The target is the Tfp pilus assembly protein FimT from Rhizobium.

Target sequence: MSMKTLILSAAIVFASTAAFAGGNVSVTSQSGTGNMAATGQVGHGNFSGIGQVGKGNYAQSLQSGKNNISATAQFGKANQSYTNQAGKANLSATVQFGHSNYSETDQSGKGNMSVTVQH

Starting nanobody, numbered sequentially along its chain: QVQLVETGGGLVQAGGSLRLSCATSGFISSTDTVGWYRQAPGKERELVASIIPSGRAFYADSVKGRFTISRDNAKNTISLEMNSLKPDDTAVYYCNIGRPGYRFEENWGQGTQVTVSS

Structure prediction before any mutation:
Amino acid sequence: MSMKTLILSAAIVFASTAAFAGGNVSVTSQSGTGNMAATGQVGHGNFSGIGQVGKGNYAQSLQSGKNNISATAQFGKANQSYTNQAGKANLSATVQFGHSNYSETDQSGKGNMSVTVQH
Amino acid sequence: QVQLVETGGGLVQAGGSLRLSCATSGFISSTDTVGWYRQAPGKERELVASIIPSGRAFYADSVKGRFTISRDNAKNTISLEMNSLKPDDTAVYYCNIGRPGYRFEENWGQGTQVTVSS
């Protein structure tokens, strides 16, 4: 199992468990220089995980509603990710490797799933 | 710390229009996400509309085609134009911003009441 696959799998498993454990949960982990992350959660049972390793990575996750799950992992330099979920039980996983990748994810409604991997 | 002051609410007949305005105490950065939220009695606060840094706007399904969010960074204002109002739009409306280091969930203004009569 590759390091990338293991990290993504662990993030999804952790997010599911944390969301059921209560309320809104936000976990942010940053390693390196100048990484920036912002999370906003309105509602119940939402989980947002952001992991950044490297330099100048930027991530925002905004969740509104119930039981939405967002996981973002950035490895490298100057990667940008914006995730917006409005509704119920939407899942978003974004993994960016390398330099200067840009990702926007917008999910509205119920039960939508998005997985984005960029190099 | 950002202070948020919402104005422009009021009583309006169904089918009418209102324009909400949000003044912020500090500058709105080009990297901020801005948004409008609402809370009806007995219900949870919900997202109505937002603008991300790229300039793309997102709307809740219940307001698409009727509401328009805008921002004016030079004036430190966020606006919500509401058309074709329905009784279900009755709520207190709040603005907020998403920014690293800002405690979004803990920093709300007083809001502005919108009441739509049938």
């Amino acid at each position: 199992m590759s390091m990338k696959t293991l990290i993504l799998s662990a993030a999804i498993v952790f997010a599911s468990t944390a969301a059921f454990a209560g309320g809104n949960v936000s976990v942010t982990s940053q390693s390196g220089t100048g990484n920036m992350a912002a999370t906003g959660q309105v509602g119940h049972g939402n989980f947002s995980g952001i992991g950044q390793v490297g330099k100048g990575n930027y991530a925002q996750s905004l969740q509104s509603g119930k039981n939405n799950i967002s996981a973002t992992a950035q490895f490298g330099k100057a990667n940008q990710s914006y995730t917006n979920q409005a509704g119920k039980a939407n899942l978003s996983a974004t993994v960016q490797f390398g330099h200067s990748n840009y990702s926007e994810t917008d999910q509205s409604g119920k039960g939508n799933m998005s997985v984005t991997v960029q190099h | 710390q950002v202070q948020l002051v919402e104005t422009g609410g009021g009583l309006v007949q169904a089918g009418g229009s209102l324009r909400l305005s949000c003044a912020t105490s500090g500058f709105i950065s080009s990297t901020d996400t801005v948004g409008w939220y609402r809370q009806a009695p007995g219900k949870e606060r919900e997202l109505v509309a937002s603008i991300i840094p790229s300039g793309r706007a997102f709307y809740a399904d219940s307001v698409k085609g009727r509401f328009t969010i805008s921002r004016d960074n030079a004036k430190n204002t966020i606006s919500l134009e509401m058309n074709s109002l329905k009784p279900d739009d009755t709520a207190v409306y709040y603005c907020n911003i998403g920014r690293p280091g800002y405690r979004f969930e803990e920093n709300w203004g007083q809001g502005t009441q919108v009441t739509v009569s049938s």

All structures and outcomes described here were computed, and none was measured.

## Step 1: F104T

The binder mutation F104T, in CDR3, was predicted to impair binding, so the starting design was kept. The phenylalanine had rested against target G40 and V42, whereas the threonine could not be placed with confidence. A small polar side chain probably covered this nonpolar patch poorly, though its uncertain position limits that inference.

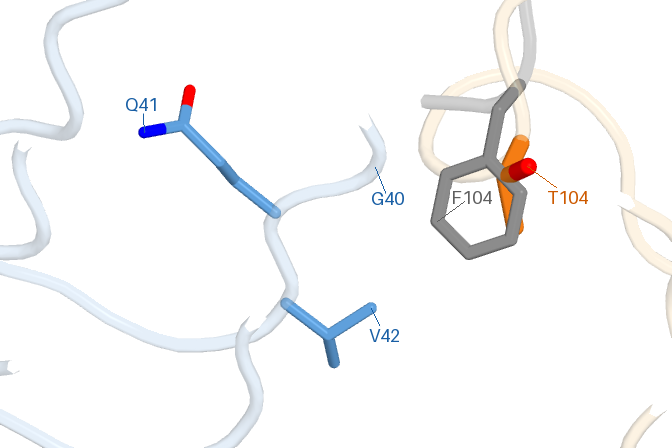
F104T beside target G40, Q41 and V42, with the old side chain in gray, the new one in orange and target residues in blue. Throughout, dashed lines are the polar contacts of just the one model drawn; the description keeps to bonds found in a majority of the models.

## Step 2: I52K

With I52K in CDR2, predicted affinity was far higher, and this became the best design so far. Isoleucine had simply leaned on target E104. Lysine kept that contact, reached target Y82 and formed a salt bridge with target D106. A long, positively charged side chain likely suited the two acidic residues much better than a hydrocarbon did.

Elsewhere, binder Y37 and L47 replaced T33 against target L62, and binder R45 lost contact with target V42.

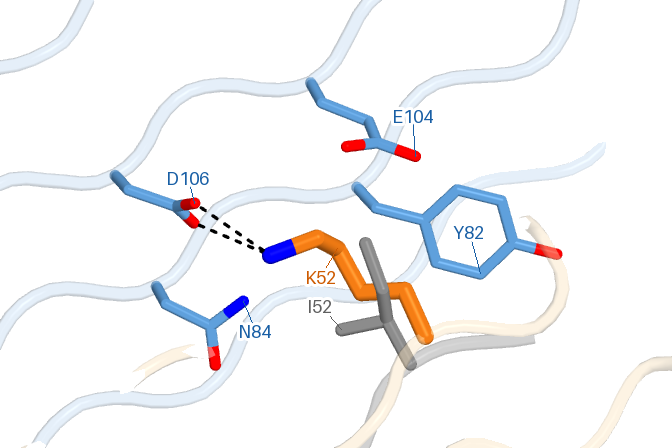
I52K with target Y82, N84, E104 and D106.

## Step 3: G98N and P100L

Together, the CDR3 mutations G98N and P100L made the modelled interaction much weaker, and both were dropped. Glycine's backbone hydrogen bond to target Q60 disappeared, while asparagine touched target A38 and bonded to the backbone of target S61. Proline had covered target M36, A37, A38 and Y58, but leucine reached only M36.

Gains elsewhere, including a salt bridge from binder K52 to target E104, apparently did not compensate. This step alone could not separate the two mutations' effects.

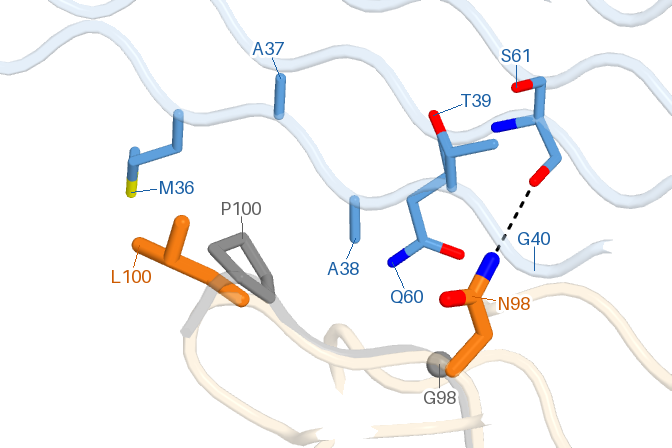
G98N and P100L near target M36, A37, A38, Q60 and S61.

## Step 4: G98V

G98V was predicted to improve binding and joined I52K in the best design so far. Valine preserved the backbone hydrogen bond to target Q60 and added packing against target A38 and Q60. Since glycine has no side chain, the likely benefit was filling empty space with a compact nonpolar group while leaving the existing bond intact.

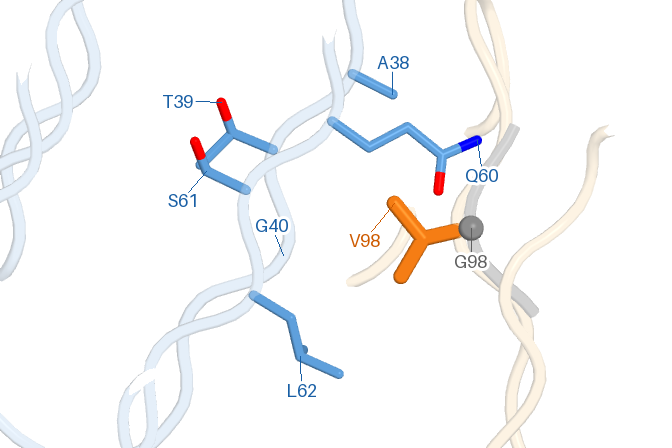
G98V among target A38, T39, G40, Q60, S61 and L62.

## Step 5: T33I

Predicted affinity hardly moved with T33I in CDR1, and threonine stayed. Its hydrogen bond to target Q60 gave way to a bond from the isoleucine backbone, with the new side chain lying against target Q60 and Y82. The extra packing may have roughly balanced the loss of the hydroxyl.

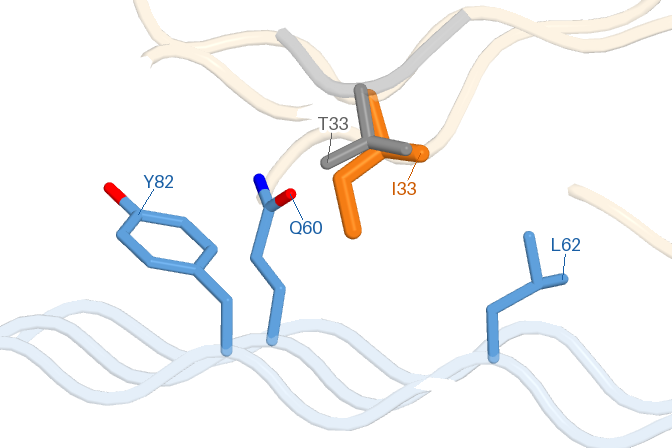
T33I beside target Q60, L62 and Y82.

## Step 6: T31I

T31I, also in CDR1, left the modelled interaction about as strong as before and was not kept. Both residues lay against target Y58 and made backbone hydrogen bonds to target Y58 and Q60. Threonine's additional bond to Y58 was lost, as was the contact between binder F104 and target L62. The backbone bonds and packing therefore seemed more important here than the hydroxyl.

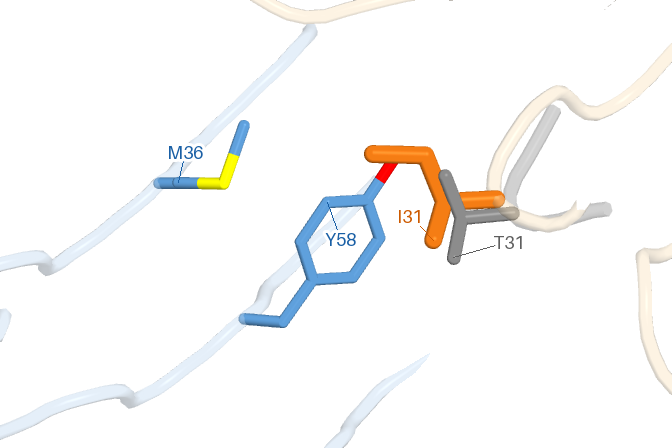
T31I with target M36 and Y58.

## Step 7: F104L

F104L had little effect on predicted binding, so phenylalanine remained. In the best design so far, its ring covered target G40, Q41, V42 and L62. Leucine only grazed G40, V42 and L62, while binder V98 picked up contact with target L62. Set beside F104T, this suggested that a fairly large nonpolar side chain could suffice without being aromatic.

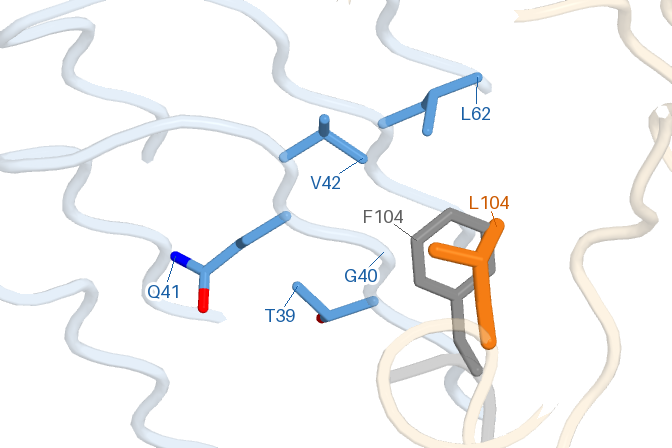
F104L near target G40, Q41, V42 and L62.

## Step 8: T33V

With T33V, predicted affinity was essentially unchanged, and the mutation was set aside. Valine traded the hydrogen bond to target Q60 for packing against target Q60 and Y82, and binder F104 lost touch with target L62. As with isoleucine, polar and nonpolar contacts appeared to be worth about the same here.

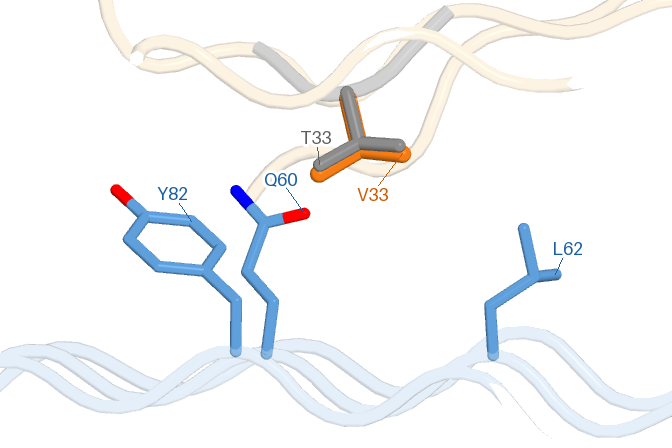
T33V with target Q60, L62 and Y82.

## Step 9: F104Y

The modelled interaction got weaker with F104Y, which was discarded. Tyrosine kept phenylalanine's contacts with target G40 and L62 but lost those with Q41 and V42. Burying a hydroxyl is costly unless it finds a partner, which may explain why tyrosine and threonine both fared poorly where leucine was tolerated.

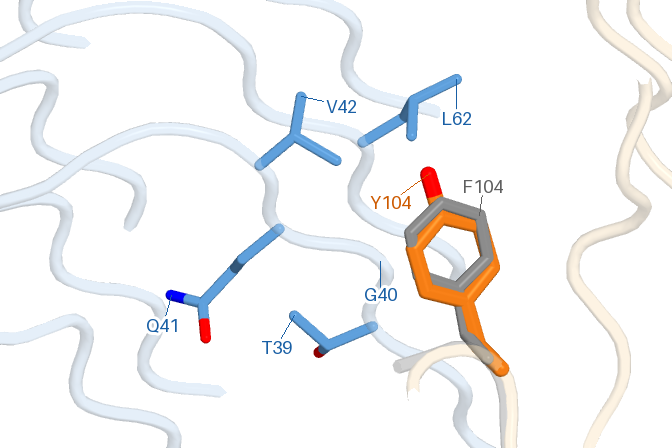
F104Y beside target G40, Q41, V42 and L62.

## Step 10: E105L

E105L in CDR3 made no clear difference to predicted binding and was not carried forward. By this stage the glutamate only brushed target T39, G40 and Q41, and leucine merely skimmed Q41. Binder F58 gained contact with target Q85, and binder V98 replaced F104 against target L62. Position 105 was probably too loosely engaged for this exchange to matter.

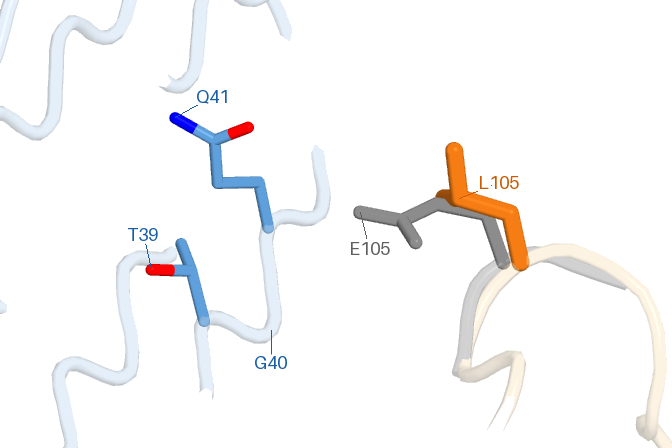
E105L near target T39, G40 and Q41.

## Step 11: P100L

On its own, P100L lowered predicted affinity, and proline was retained. Leucine again held only target M36, giving up A37, A38 and Y58, and binder V98 lost its backbone hydrogen bond to target Q60. This suggested that P100L had contributed to the decline in step 3, although position 98 differed between the two designs.

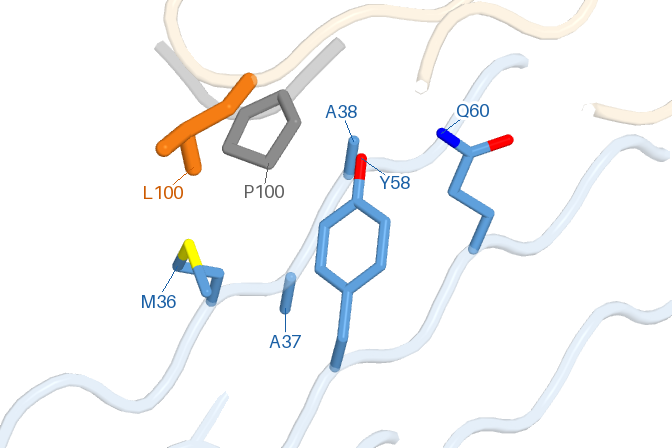
P100L with target M36, A37, A38, Y58 and Q60.

## Step 12: P100V

The modelled interaction held roughly steady with P100V, leaving the best design so far unchanged. Valine lost proline's contacts with target A37 and A38 but kept M36 and Y58, while binder V98 gained contact with target L62.

The backbone bond from binder V98 to target Q60 vanished here too, so its loss alone could not explain leucine's result. Staying against target Y58 was a more plausible distinction.

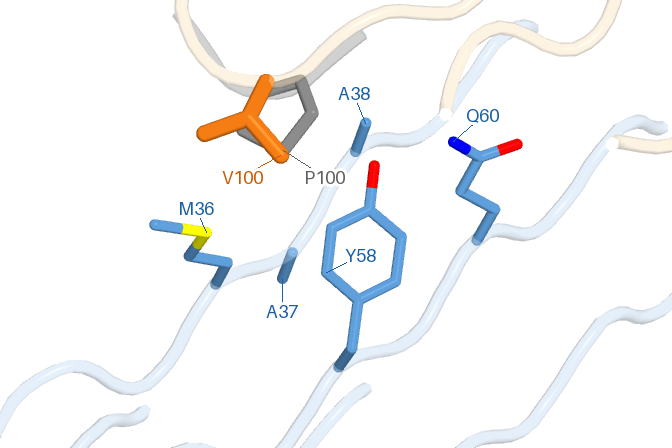
P100V beside target M36, A37, A38, Y58 and Q60.

## Step 13: P53L and F58Y

Pairing P53L with F58Y in CDR2 gave about the same predicted affinity, and neither was adopted. Leucine sat against target Y82 as proline had. Binder F58 had spanned target N84, A86, D106, Q107 and S108, whereas tyrosine kept only A86.

Hydrogen bonds from binder S50 to target N84 and from binder D61 to target S108 also went, while the backbone of binder T31 gained one to target Y82. The contacts did not readily explain why these losses cost so little.

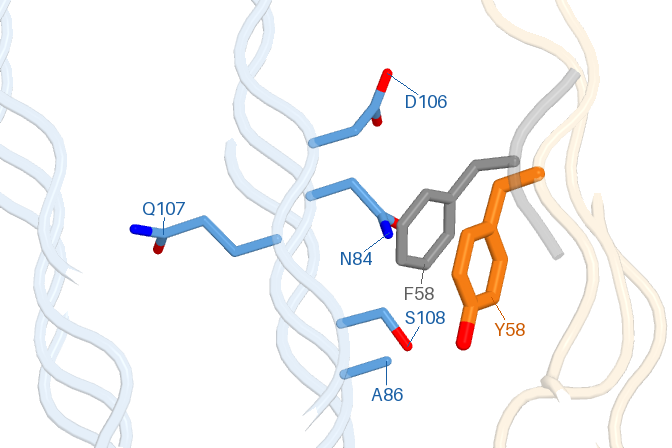
F58Y with target N84, A86, D106, Q107 and S108.

## Step 14: D32E

D32E in CDR1 was predicted to leave binding much as it was, and aspartate stayed. Both acidic side chains made only glancing contact with target Q60, so the added length probably offered little. New contacts from binder T31, F58 and V98 to target Y82, Q85 and L62, respectively, brought no evident benefit.

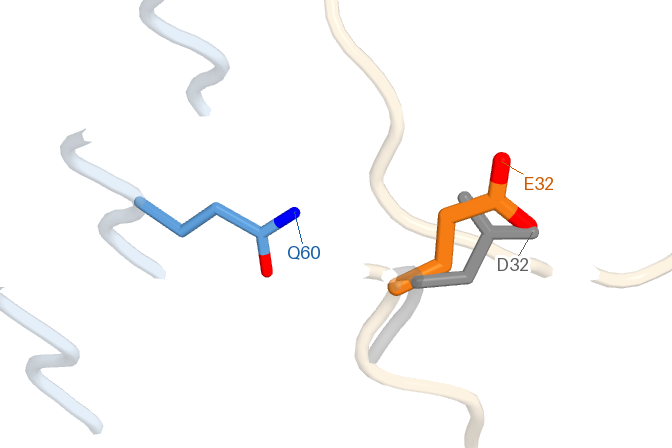
D32E near target Q60.

## Step 15: P100F

Predicted affinity stayed about level with P100F, which was not taken up. Phenylalanine preserved proline's contacts with target M36, A37, A38 and Y58 and added Q60, though binder T31 lost its backbone hydrogen bond to target Y58. Bulk alone thus seemed an unlikely cause of leucine's result. Every residue tolerated at this position touched both target M36 and Y58.

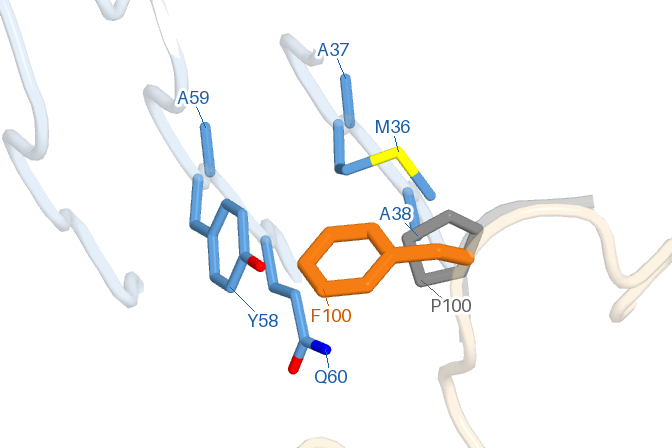
P100F among target M36, A37, A38, Y58, A59 and Q60.

## Step 16: T33S and S50T

Combining T33S in CDR1 with S50T in CDR2 made the modelled interaction stronger, and both were kept. Serine at binder position 33 maintained the hydrogen bond to target Q60. At position 50, threonine exchanged serine's hydrogen bond to target N84 for packing against target L62, plausibly through its extra methyl group.

Binder K52 also gained a salt bridge with target E104, and binder F58 reached target Q85. Neither mutation was tried alone, so the gain could have come from either or both.

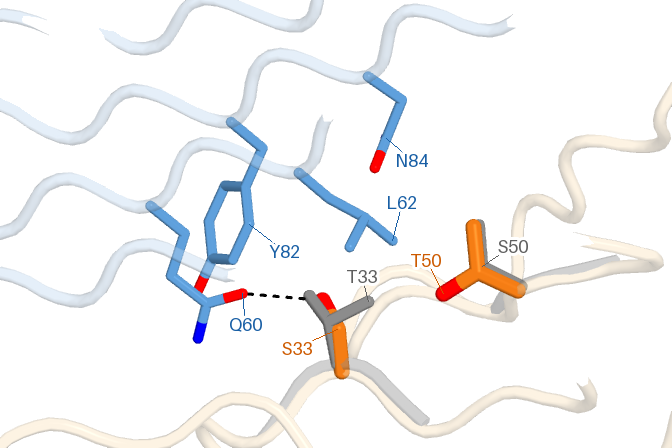
T33S and S50T with target Q60, L62, Y82 and N84.

## The final design

The best design overall carried T33S, S50T, I52K and G98V. Its predicted affinity was far higher than that of the starting nanobody, and its interface was modelled with confidence.

Final sequence: QVQLVETGGGLVQAGGSLRLSCATSGFISSTDSVGWYRQAPGKERELVATIKPSGRAFYADSVKGRFTISRDNAKNTISLEMNSLKPDDTAVYYCNIVRPGYRFEENWGQGTQVTVSS

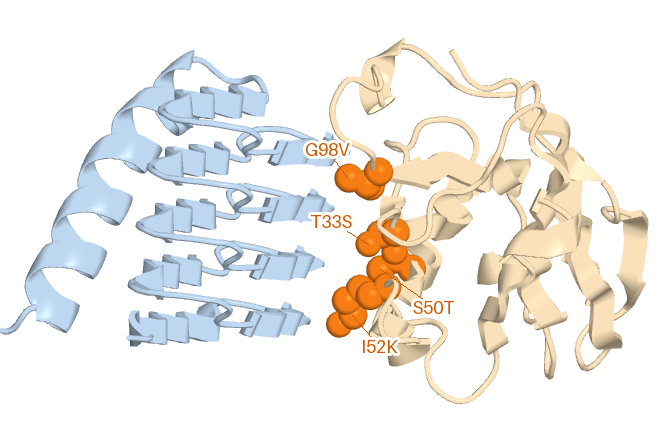
The whole final complex, with the target in pale blue, the binder in pale orange and the side chains that differ from the start as orange spheres.

## What FimT wants from a binder

Most clearly, the predictions favor lysine at binder position 52, placing a positive charge beside target E104 and D106. They also favor a compact nonpolar valine at position 98, against target A38 and Q60. Serine at 33 and threonine at 50 are favored as a pair, meeting target Q60 and L62.

Binder position 104 appears to need a sizeable nonpolar side chain, such as phenylalanine or leucine, over target G40, V42 and L62. Position 100 appears to need contact with target M36 and Y58, which proline, valine and phenylalanine all supplied. The modelled interface also includes backbone bonds from binder T31, broad packing by binder F58, and framework residues Y37, R45 and W108 around target V42, though their individual importance was not established.

The predictions argue against threonine or tyrosine at binder position 104 and against leucine at 100, alone or with asparagine at 98. They suggest little to gain from the nonpolar replacements tried at 31 and 33, or from the mutations at the lightly engaged positions 32 and 105.